# Mutational analysis of a nanobody against an archaeal STAS domain

The starting design is a 116-residue nanobody directed at an archaeal STAS domain-containing protein, of which the sequence here may be a single domain.

Target: MVKRILLSQEFGNNIFTRRTISAFFEKINSRKEAEIMLDFKSVDFISRSCADEYLKQKEESSKKIVERNMSQEICSMFNAVQSQYEKKGFTVSFVNCINNNKKIPA

Starting design: EVQLVESGGGQVETGGSLRLSCQASGSIESIRVMAWFRQRPGKEREFVATIRLRRGKVTYGSSVKGRFTISRDNAKSTVYLQMNSLKPEDTAVYYCYAKLPNEESWGQGTQVTVSS

Predicted structure:
């Protein structure tokens, strides 16, 4: 089973609050579906602290989480946070931005 | 790489109890989360319970909350699912799952059959 969740309906167009991310993951982690598709259509901005929380939460989720329709700005923020973790030797789940013009390292 | 071996499945009457075990081997220090999923006859695999190994936080699916308890040993190599107050709809193959940063591992499954 795959559940599609439109993130603009959960957060609006701009994602600023770290606790909202953690509460969202608590909700999706209890769902019966093994795979969750998170649709970033119409999400224009995510703060660094929220992108950080998102990656931490994704890392500890038992769900297969697939992102879709991320803007270049959203992808750039996730890439920046992922790069910081990798420099420090921490392992995080990648957010896949292959559909954009700029790709993240594998 | 991580390998998972489930045990403890079997037949039980409605209202009974079973305890499932999942032993992990290999790169177990890399495991972030362990979980149980199940596949009921004619249905897709569904989430049952999960435990975050670093924080110990547990989450349950709504259909098993209050009846099932997930736990782990101190070495974090074995995860248990205590199943109480079993119902016929709990009949399924139960799969152990482990998530690592860039991979996931599944056990082969153990059959649980709850008779009326």
């Amino acid at each position: 089973m795959v559940k599609r969740i439109l993130l603009s309906q959960e957060f609006g167009n701009n994602i600023f609050t770290r606790r909202t991310i953690s509460a969202f993951f608590e909700k999706i982690n209890s769902r019966k579906e093994a795979e969750i598709m998170l649709d970033f259509k119409s999400v224009d901005f995510i703060s660094r602290s929220c992108a950080d929380e998102y990656l931490k939460q994704k890392e500890e989720s038992s769900k297969k989480i697939v992102e879709r329709n991320m803007s270049q700005e959203i992808c750039s923020m996730f890439n920046a946070v992922q790069s910081q973790y990798e420099k420090k030797g921490f392992t995080v789940s990648f957010v896949n931005c292959i559909n954009n013009n700029k790709k993240i390292p594998a | 790489e991580v390998q998972l071996v489930e045990s403890g499945g079997g037949q039980v009457e409605t209202g009974g109890s079973l305890r499932l075990s999942c032993q992990a081997s290999g790169s177990i220090e890399s495991i972030r989360v362990m979980a149980w999923f199940r596949q009921r006859p004619g249905k897709e695999r569904e989430f049952v319970a999960t435990i975050r190994l670093r924080r110990g936080k547990v989450t349950y699916g709504s259909s098993v909350k209050g009846r099932f308890t997930i736990s782990r040993d101190n070495a974090k190599s074995t995860v248990y699912l205590q199943m109480n107050s079993l119902k016929p709809e709990d009949t399924a193959v139960y799969y152990c799952y482990a998530k690592l940063p860039n991979e996931e591992s599944w056990g082969q499954g153990t059959q649980v059959t709850v008779s009326s």

Numbering runs sequentially along each chain rather than by an antibody scheme. All structures are predictions, and every verdict on binding is computed from their interfaces rather than measured.

The nanobody sits on the target with both its framework and its complementarity-determining regions (CDRs). In the framework, Phe47 lies against target Ser30, Arg31, Lys32 and Lys63, Phe37 against target Ala34 and Ser62, and Glu44 against target Met1. The CDRs gather around target Lys58 to Lys63, where a helix runs into a loop. Each mutant alters the best nanobody so far, called the incumbent.

## 1. Positions 57 and 99

This mutant changes lysine 57 to arginine and lysine 99 to tryptophan. Lys57, in CDR2, forms a salt bridge with target Glu26; Lys99, in CDR3, hydrogen-bonds to the backbone of target Lys58, Ser61 and Lys63.

The modelled interaction becomes far weaker, and the nanobody cannot be placed reliably. Tryptophan probably cannot replace an amine that serves several backbone carbonyls, although the arginine may also contribute.

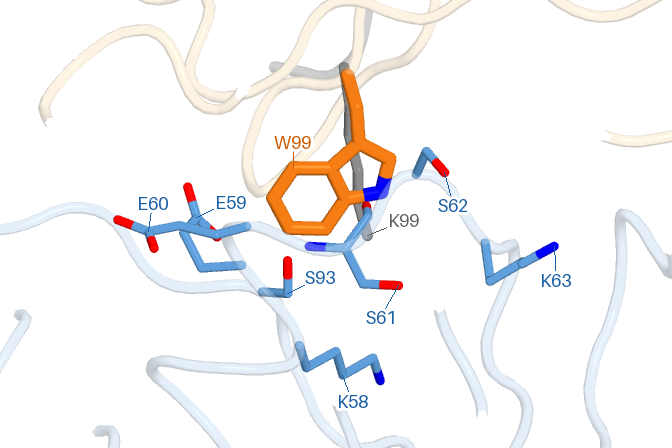
Lysine 99 to tryptophan, overlaid on the earlier pose near target Lys58 to Lys63, with the old side chain gray, the new one orange and target residues blue. Only one of the repeated predictions is pictured each time, with dashes for its possible hydrogen bonds; only those that persist from model to model count as bonds in the text.

## 2. Positions 52 and 57

Two CDR2 mutations come together, arginine 52 to methionine and lysine 57 to tyrosine. Arg52 hydrogen-bonds to target Gln57 and pairs with target Glu60, while Lys57 pairs with target Glu26.

Predicted binding weakens sharply, leaving no dependable pose. Both mutations remove a positive charge facing a glutamate. The recurrence of Lys57 suggests that its salt bridge matters, but neither mutant isolates it.

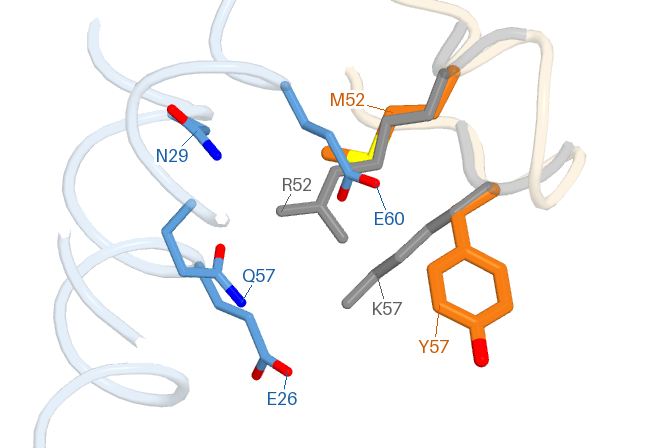
Arginine 52 to methionine and lysine 57 to tyrosine, near target Glu26, Gln57 and Glu60.

## 3. Positions 32 and 102

Arginine 32 to phenylalanine accompanies asparagine 102 to serine. Arg32, in CDR1, rests on target Glu59 and forms a salt bridge with it; Asn102, in CDR3, grazes target Thr91.

The result is a weaker modelled interaction. Phe32 keeps the packing without the charge pairing, and Ser102 makes no lasting contact. A rigid ring may suit this site poorly, but the two effects cannot be separated.

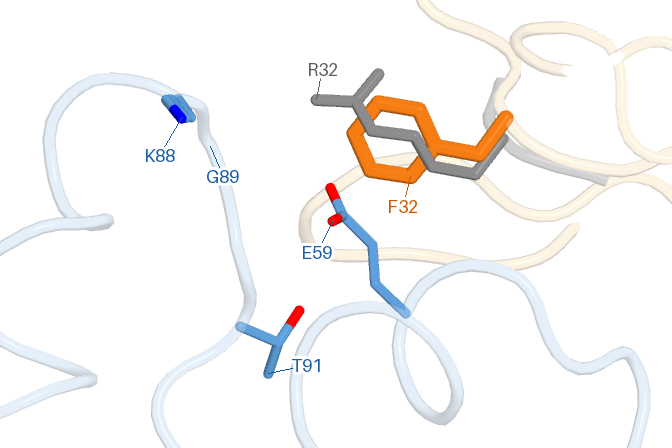
Arginine 32 to phenylalanine, near target Glu59 and Thr91.

## 4. Positions 32, 50 and 101

The mutations are arginine 32 to leucine, threonine 50 to leucine and proline 101 to isoleucine. The original residues respectively pair with target Glu59, brush target Ser62 and rest on target Thr91.

The computed interaction is much weaker, and no reliable arrangement emerges. Leu50 may bring hydrocarbon against polar groups, or CDR3 may need the rigidity of proline; neither idea is tested separately.

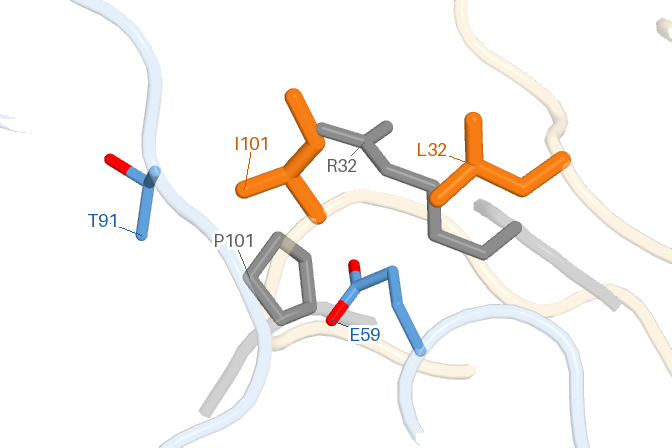
Proline 101 to isoleucine and arginine 32 to leucine, near target Glu59 and Thr91.

## 5. Position 52

A single mutation, arginine 52 to isoleucine, replaces the partner of target Gln57 and Glu60.

The modelled interaction gets stronger, and this mutant becomes the incumbent. Ile52 gives up the hydrogen bond and salt bridge but still lies against target Glu60. A compact, branched side chain plausibly fits the glutamate's aliphatic stem better than a long, flexible one.

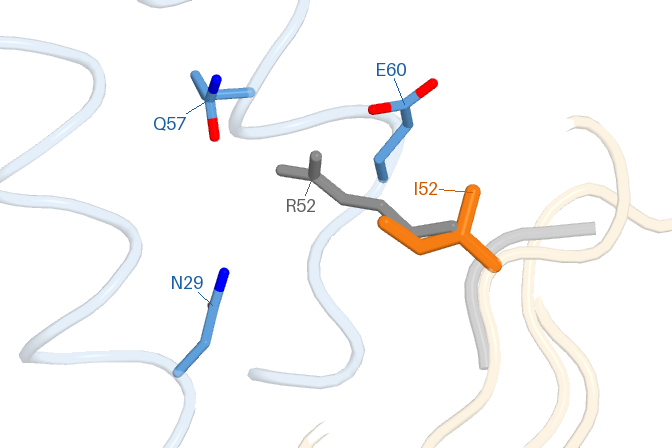
Arginine 52 to isoleucine, near target Asn29, Gln57 and Glu60.

## 6. Positions 102 and 104

In CDR3, asparagine 102 to glycine joins glutamate 104 to valine. Asn102 only skims target Thr91, and Glu104 has no regular partner.

Predicted binding strengthens, so both are carried forward. Neither new residue holds a target contact, but binder Tyr97 gains a hydrogen bond to the backbone of target Ser62, while binder Val33 loses its packing on that serine. The benefit may therefore come indirectly, through a resettling of the loop.

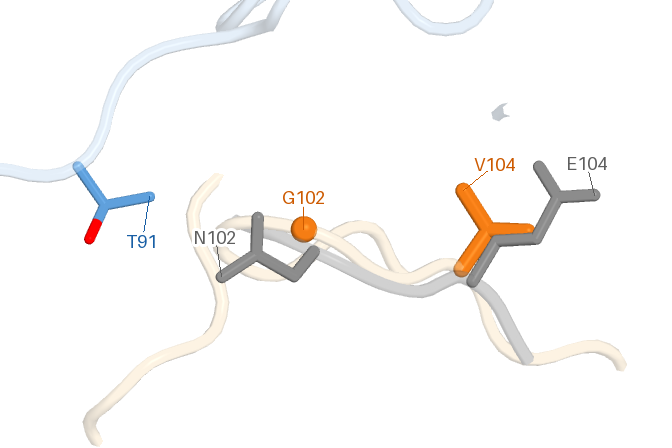
Asparagine 102 to glycine and glutamate 104 to valine, with target Thr91.

## 7. Positions 100 and 102

This mutant takes leucine 100 to valine and returns glycine 102 to asparagine. Leu100 lightly touches target Glu59, whereas Gly102 has no stable contact.

A far weaker modelled interaction follows. Val100 has no lasting partner, and Asn102 merely brushes target Thr91 to Phe94. These contacts hardly explain the loss; adding a β-branched residue while removing glycine may strain CDR3.

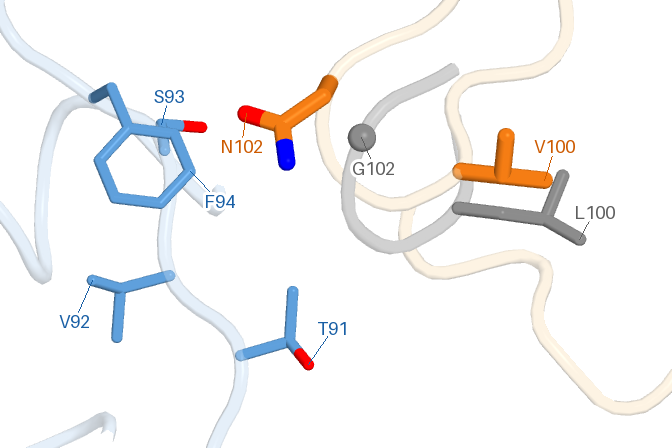
Glycine 102 to asparagine and leucine 100 to valine, with target Thr91 to Phe94.

## 8. Positions 32 and 100

Arginine 32 to leucine is combined with leucine 100 to glutamine. Both original residues face target Glu59, Arg32 through a salt bridge and Leu100 marginally.

The modelled interaction is essentially unchanged, and the incumbent stays. Leu32 rests against target Glu59, Gln100 finds no partner, and binder Lys99 gains a hydrogen bond to the glutamate's backbone. These contacts may offset the lost salt bridge.

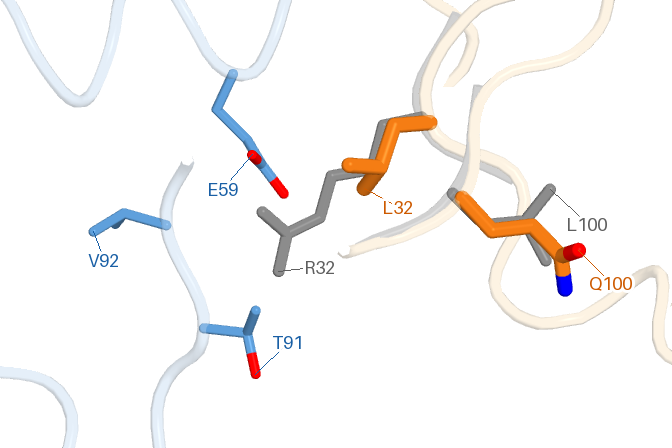
Arginine 32 to leucine and leucine 100 to glutamine, with target Glu59, Thr91 and Val92.

## 9. Positions 29 and 32

Within CDR1, glutamate 29 to phenylalanine accompanies arginine 32 to leucine. Glu29 has no persistent target contact, and Arg32 pairs with target Glu59.

Predicted binding holds level, and neither mutation is kept. Binder Leu32 and Lys99 engage target Glu59 as in the preceding mutant, while Phe29 apparently finds no target surface to cover.

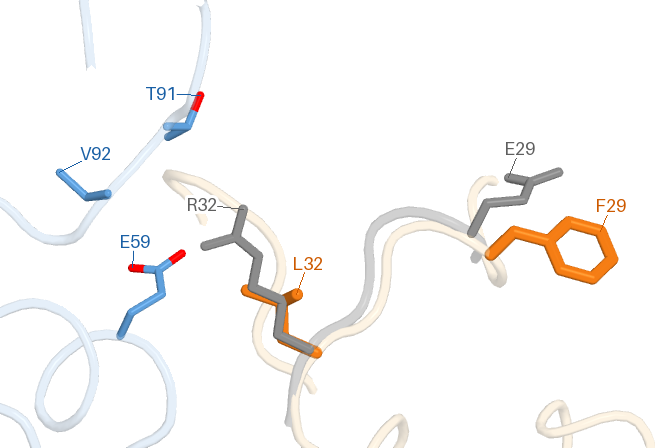
Arginine 32 to leucine and glutamate 29 to phenylalanine, with target Glu59, Thr91 and Val92.

## 10. Positions 32, 53 and 103

Here arginine 32 to leucine comes with leucine 53 to tyrosine and glutamate 103 to serine. Only Arg32 consistently reaches the target, at Glu59.

The computed interaction is about as strong as before, leaving the incumbent in place. The same exchange of contacts occurs at target Glu59, and Tyr53 and Ser103 appear to be bystanders.

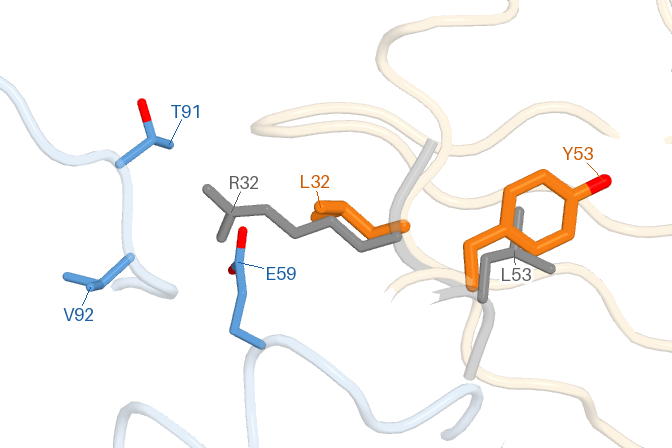
Arginine 32 to leucine and leucine 53 to tyrosine, with target Glu59, Thr91 and Val92.

## 11. Position 97

Tyrosine 97 to threonine alters a CDR3 residue that lies against target Ser62 and hydrogen-bonds to its backbone.

The modelled interaction weakens. Thr97 makes neither contact, and binder Phe47 loses its packing against target Lys63. Binder Val33 regains target Ser62 and binder Lys99 bonds to the backbone of target Lys63, without compensating. Threonine offers a hydroxyl but presumably lacks tyrosine's reach and surface.

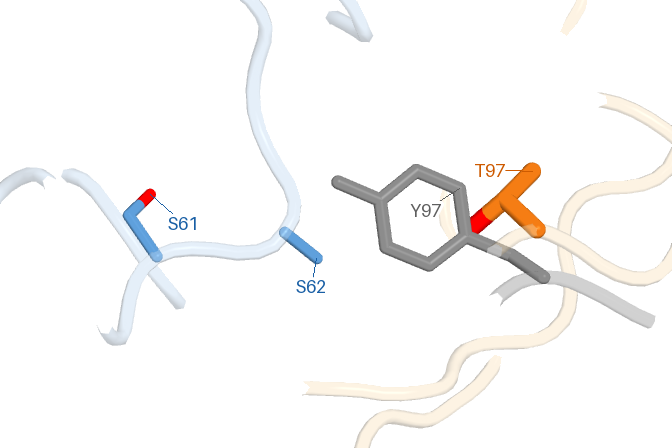
Tyrosine 97 to threonine, near target Ser61 and Ser62.

## 12. Position 100

Leucine 100 to glutamine now appears alone, at a residue that grazes target Glu59.

There is no appreciable change in predicted binding, and the incumbent remains. Gln100 has no lasting target contact, which suggests that the leucine's light touch contributes little.

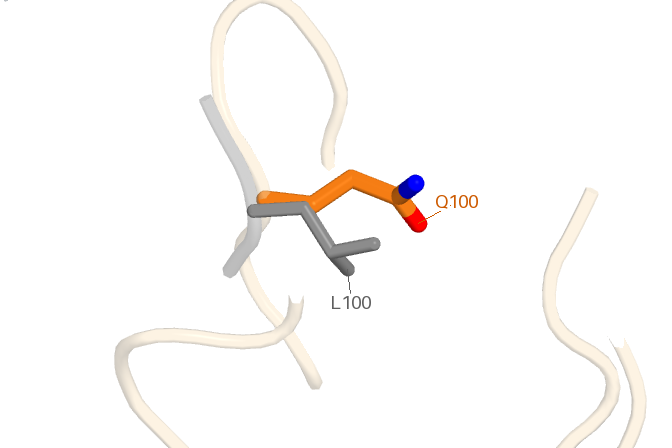
Leucine 100 to glutamine, with no target residue near enough to draw.

## 13. Positions 50, 55 and 97

This mutant changes threonine 50 to asparagine, arginine 55 to glutamine and tyrosine 97 to alanine. In the incumbent, Thr50 brushes target Ser62, Tyr97 packs and bonds there, and Arg55 forms a salt bridge with target Glu60.

The modelled interaction gets much weaker. Asn50 hydrogen-bonds to target Ser62 and Gln55 to target Glu60, but Ala97 loses contact, and binder Phe47 again leaves target Lys63. Given mutant 11, removing the tyrosine probably explains part of the loss.

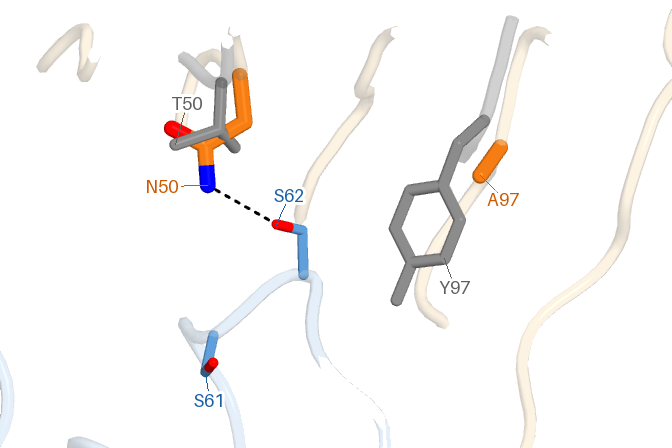
Threonine 50 to asparagine and tyrosine 97 to alanine, near target Ser61 and Ser62.

## 14. Positions 28, 32 and 55

The mutations are isoleucine 28 to threonine, arginine 32 to leucine and arginine 55 to serine. Ile28 has no regular partner; the arginines pair with target Glu59 and Glu60, respectively.

Computed binding stays about the same, and nothing is carried forward. Thr28 and Ser55 hold no contacts, while binder Leu32 and Lys99 again engage target Glu59. Both salt bridges thus seem dispensable in this setting.

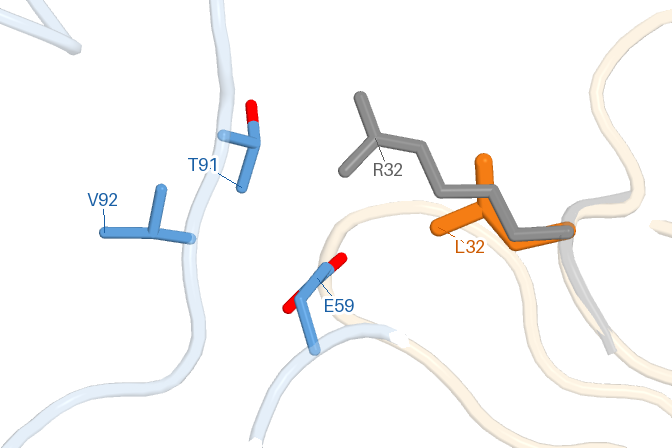
Arginine 32 to leucine, with target Glu59, Thr91 and Val92.

## 15. Position 103

Glutamate 103 to serine removes a CDR3 charge that has no stable contact with the target.

The modelled interaction is neither clearly stronger nor weaker, so the incumbent stands. Ser103 is equally unengaged, implying that this charge matters little.

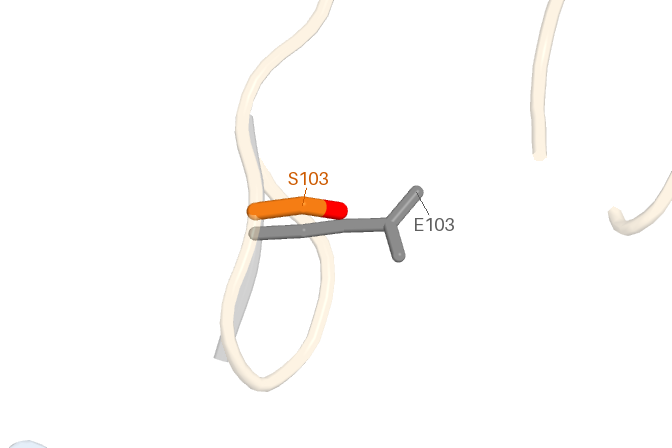
Glutamate 103 to serine, with no target residue within drawing range.

## 16. Positions 50, 58 and 100

Threonine 50 to glutamine comes with valine 58 to threonine and leucine 100 to glutamine. Thr50 and Leu100 skim target Ser62 and Glu59, respectively, and binder Val58 has no persistent contact.

A stronger modelled interaction makes this mutant the incumbent. Gln50 lies against target Ser62 and hydrogen-bonds to its side chain and to the backbone of target Glu60 and Ser62. Thr58 stays unengaged and Gln100 marginal. The long amide at position 50 is the likeliest contributor, although no mutant isolates it.

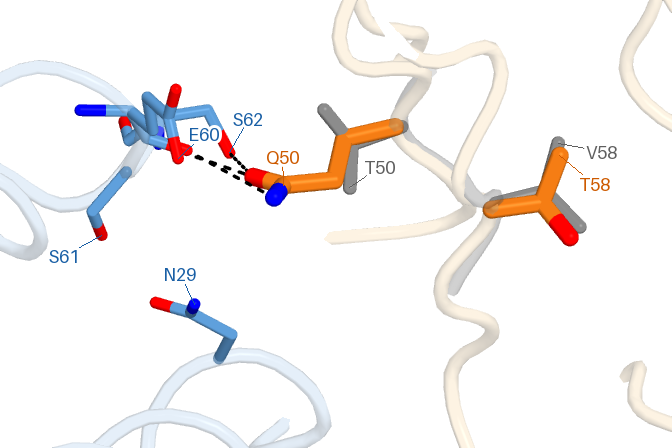
Threonine 50 to glutamine and valine 58 to threonine, with target Asn29 and Glu60 to Ser62.

## 17. Position 35

Alanine 35 to histidine enlarges a CDR1 residue that just reaches target Ser62.

Predicted binding becomes far weaker, with no trustworthy placement of the nanobody. Binder Phe37, Gln50 and Tyr97 already surround that serine, so there is probably no room for an imidazole ring.

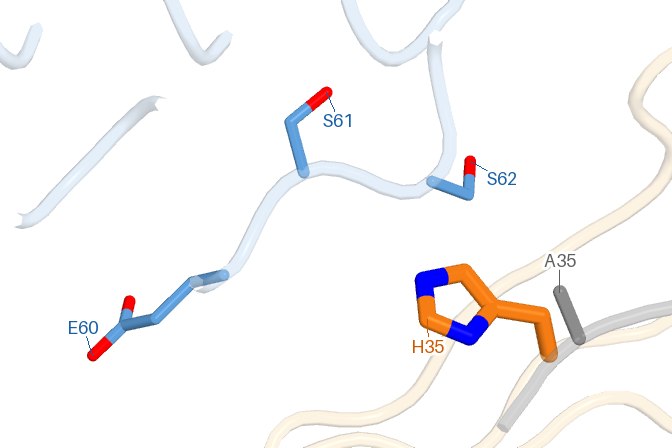
Alanine 35 to histidine, near target Glu60, Ser61 and Ser62.

## 18. Positions 32 and 99

Arginine 32 to histidine is paired with lysine 99 to proline. Arg32 now rests against target Glu59, and Lys99 bonds to the backbone of target Lys58 and Ser61.

The computed interaction weakens. His32 adds a hydrogen bond to target Glu59, but Pro99 only grazes target Ser61 and Ser62. Target Ser62 also loses the packing of binder Phe37 and the hydrogen bond from binder Tyr97. Proline, which cannot donate hydrogen bonds, is the more plausible cause.

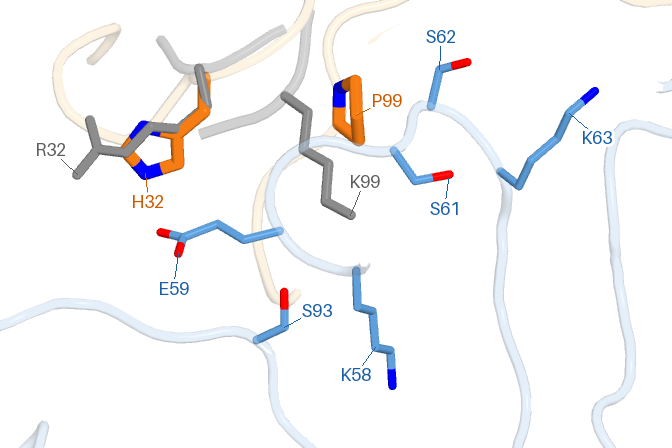
Lysine 99 to proline and arginine 32 to histidine, near target Lys58, Glu59, Ser61 and Ser62.

## 19. Position 33

Valine 33 to glutamine changes a CDR1 residue that lies against target Glu60.

The modelled interaction is much weaker. Yet Gln33 keeps the packing and bonds to the backbone of target Glu60 and Ser61, and binder Lys99 gains a bond to the backbone of target Glu59. The contacts do not explain the result; crowding or the cost of burying another amide might.

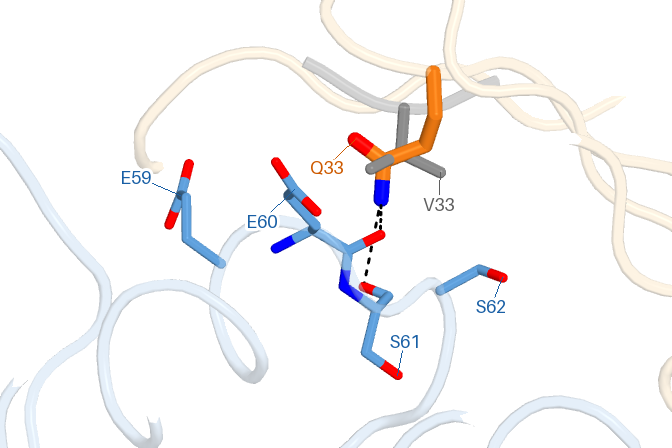
Valine 33 to glutamine, near target Glu59 to Ser62.

## What the target asks of a binder

The best design overall is mutant 16, whose predicted interaction is far stronger than that of the starting design. It carries Gln50, Ile52, Thr58, Gln100, Gly102 and Val104.

Final design: EVQLVESGGGQVETGGSLRLSCQASGSIESIRVMAWFRQRPGKEREFVAQIILRRGKTTYGSSVKGRFTISRDNAKSTVYLQMNSLKPEDTAVYYCYAKQPGEVSWGQGTQVTVSS

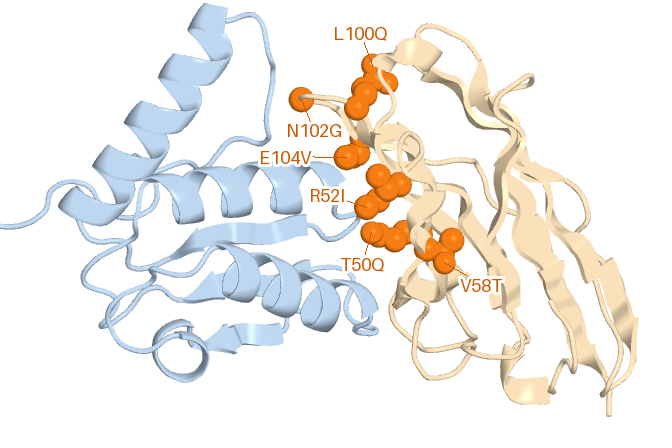
The final complex, with the target pale blue, the binder pale orange and side chains that differ from the start as orange spheres.

The predictions favor a binder that surrounds target Ser62 and supplies hydrogen bonds to the backbone where the neighboring helix ends. Long polar side chains suit this task: glutamine at binder position 50, tyrosine at 97 and lysine at 99. Beside them, compact nonpolar residues are preferred, with binder Val33 and Ile52 against target Glu60 and a small Ala35 near target Ser62.

The framework contacts of Phe37, Glu44 and Phe47 persist, as does the packing of binder Thr59 on target Asn29 and Ser30, though none is probed by mutation. The salt bridge from binder Lys57 to target Glu26, the contact of binder Pro101 with target Thr91, and a flexible Gly102 seem worth preserving, on the evidence of combined mutations only. There is more latitude at binder positions 32, 55, 100 and 103, which accept leucine, serine, glutamine and serine, respectively.

The predictions disfavor shortening Tyr97, adding bulk at position 35, placing glutamine at 33 and, less certainly, replacing Lys99. At this site, extra hydrogen bonds appear to help only when the side chain making them also fits among its neighbors.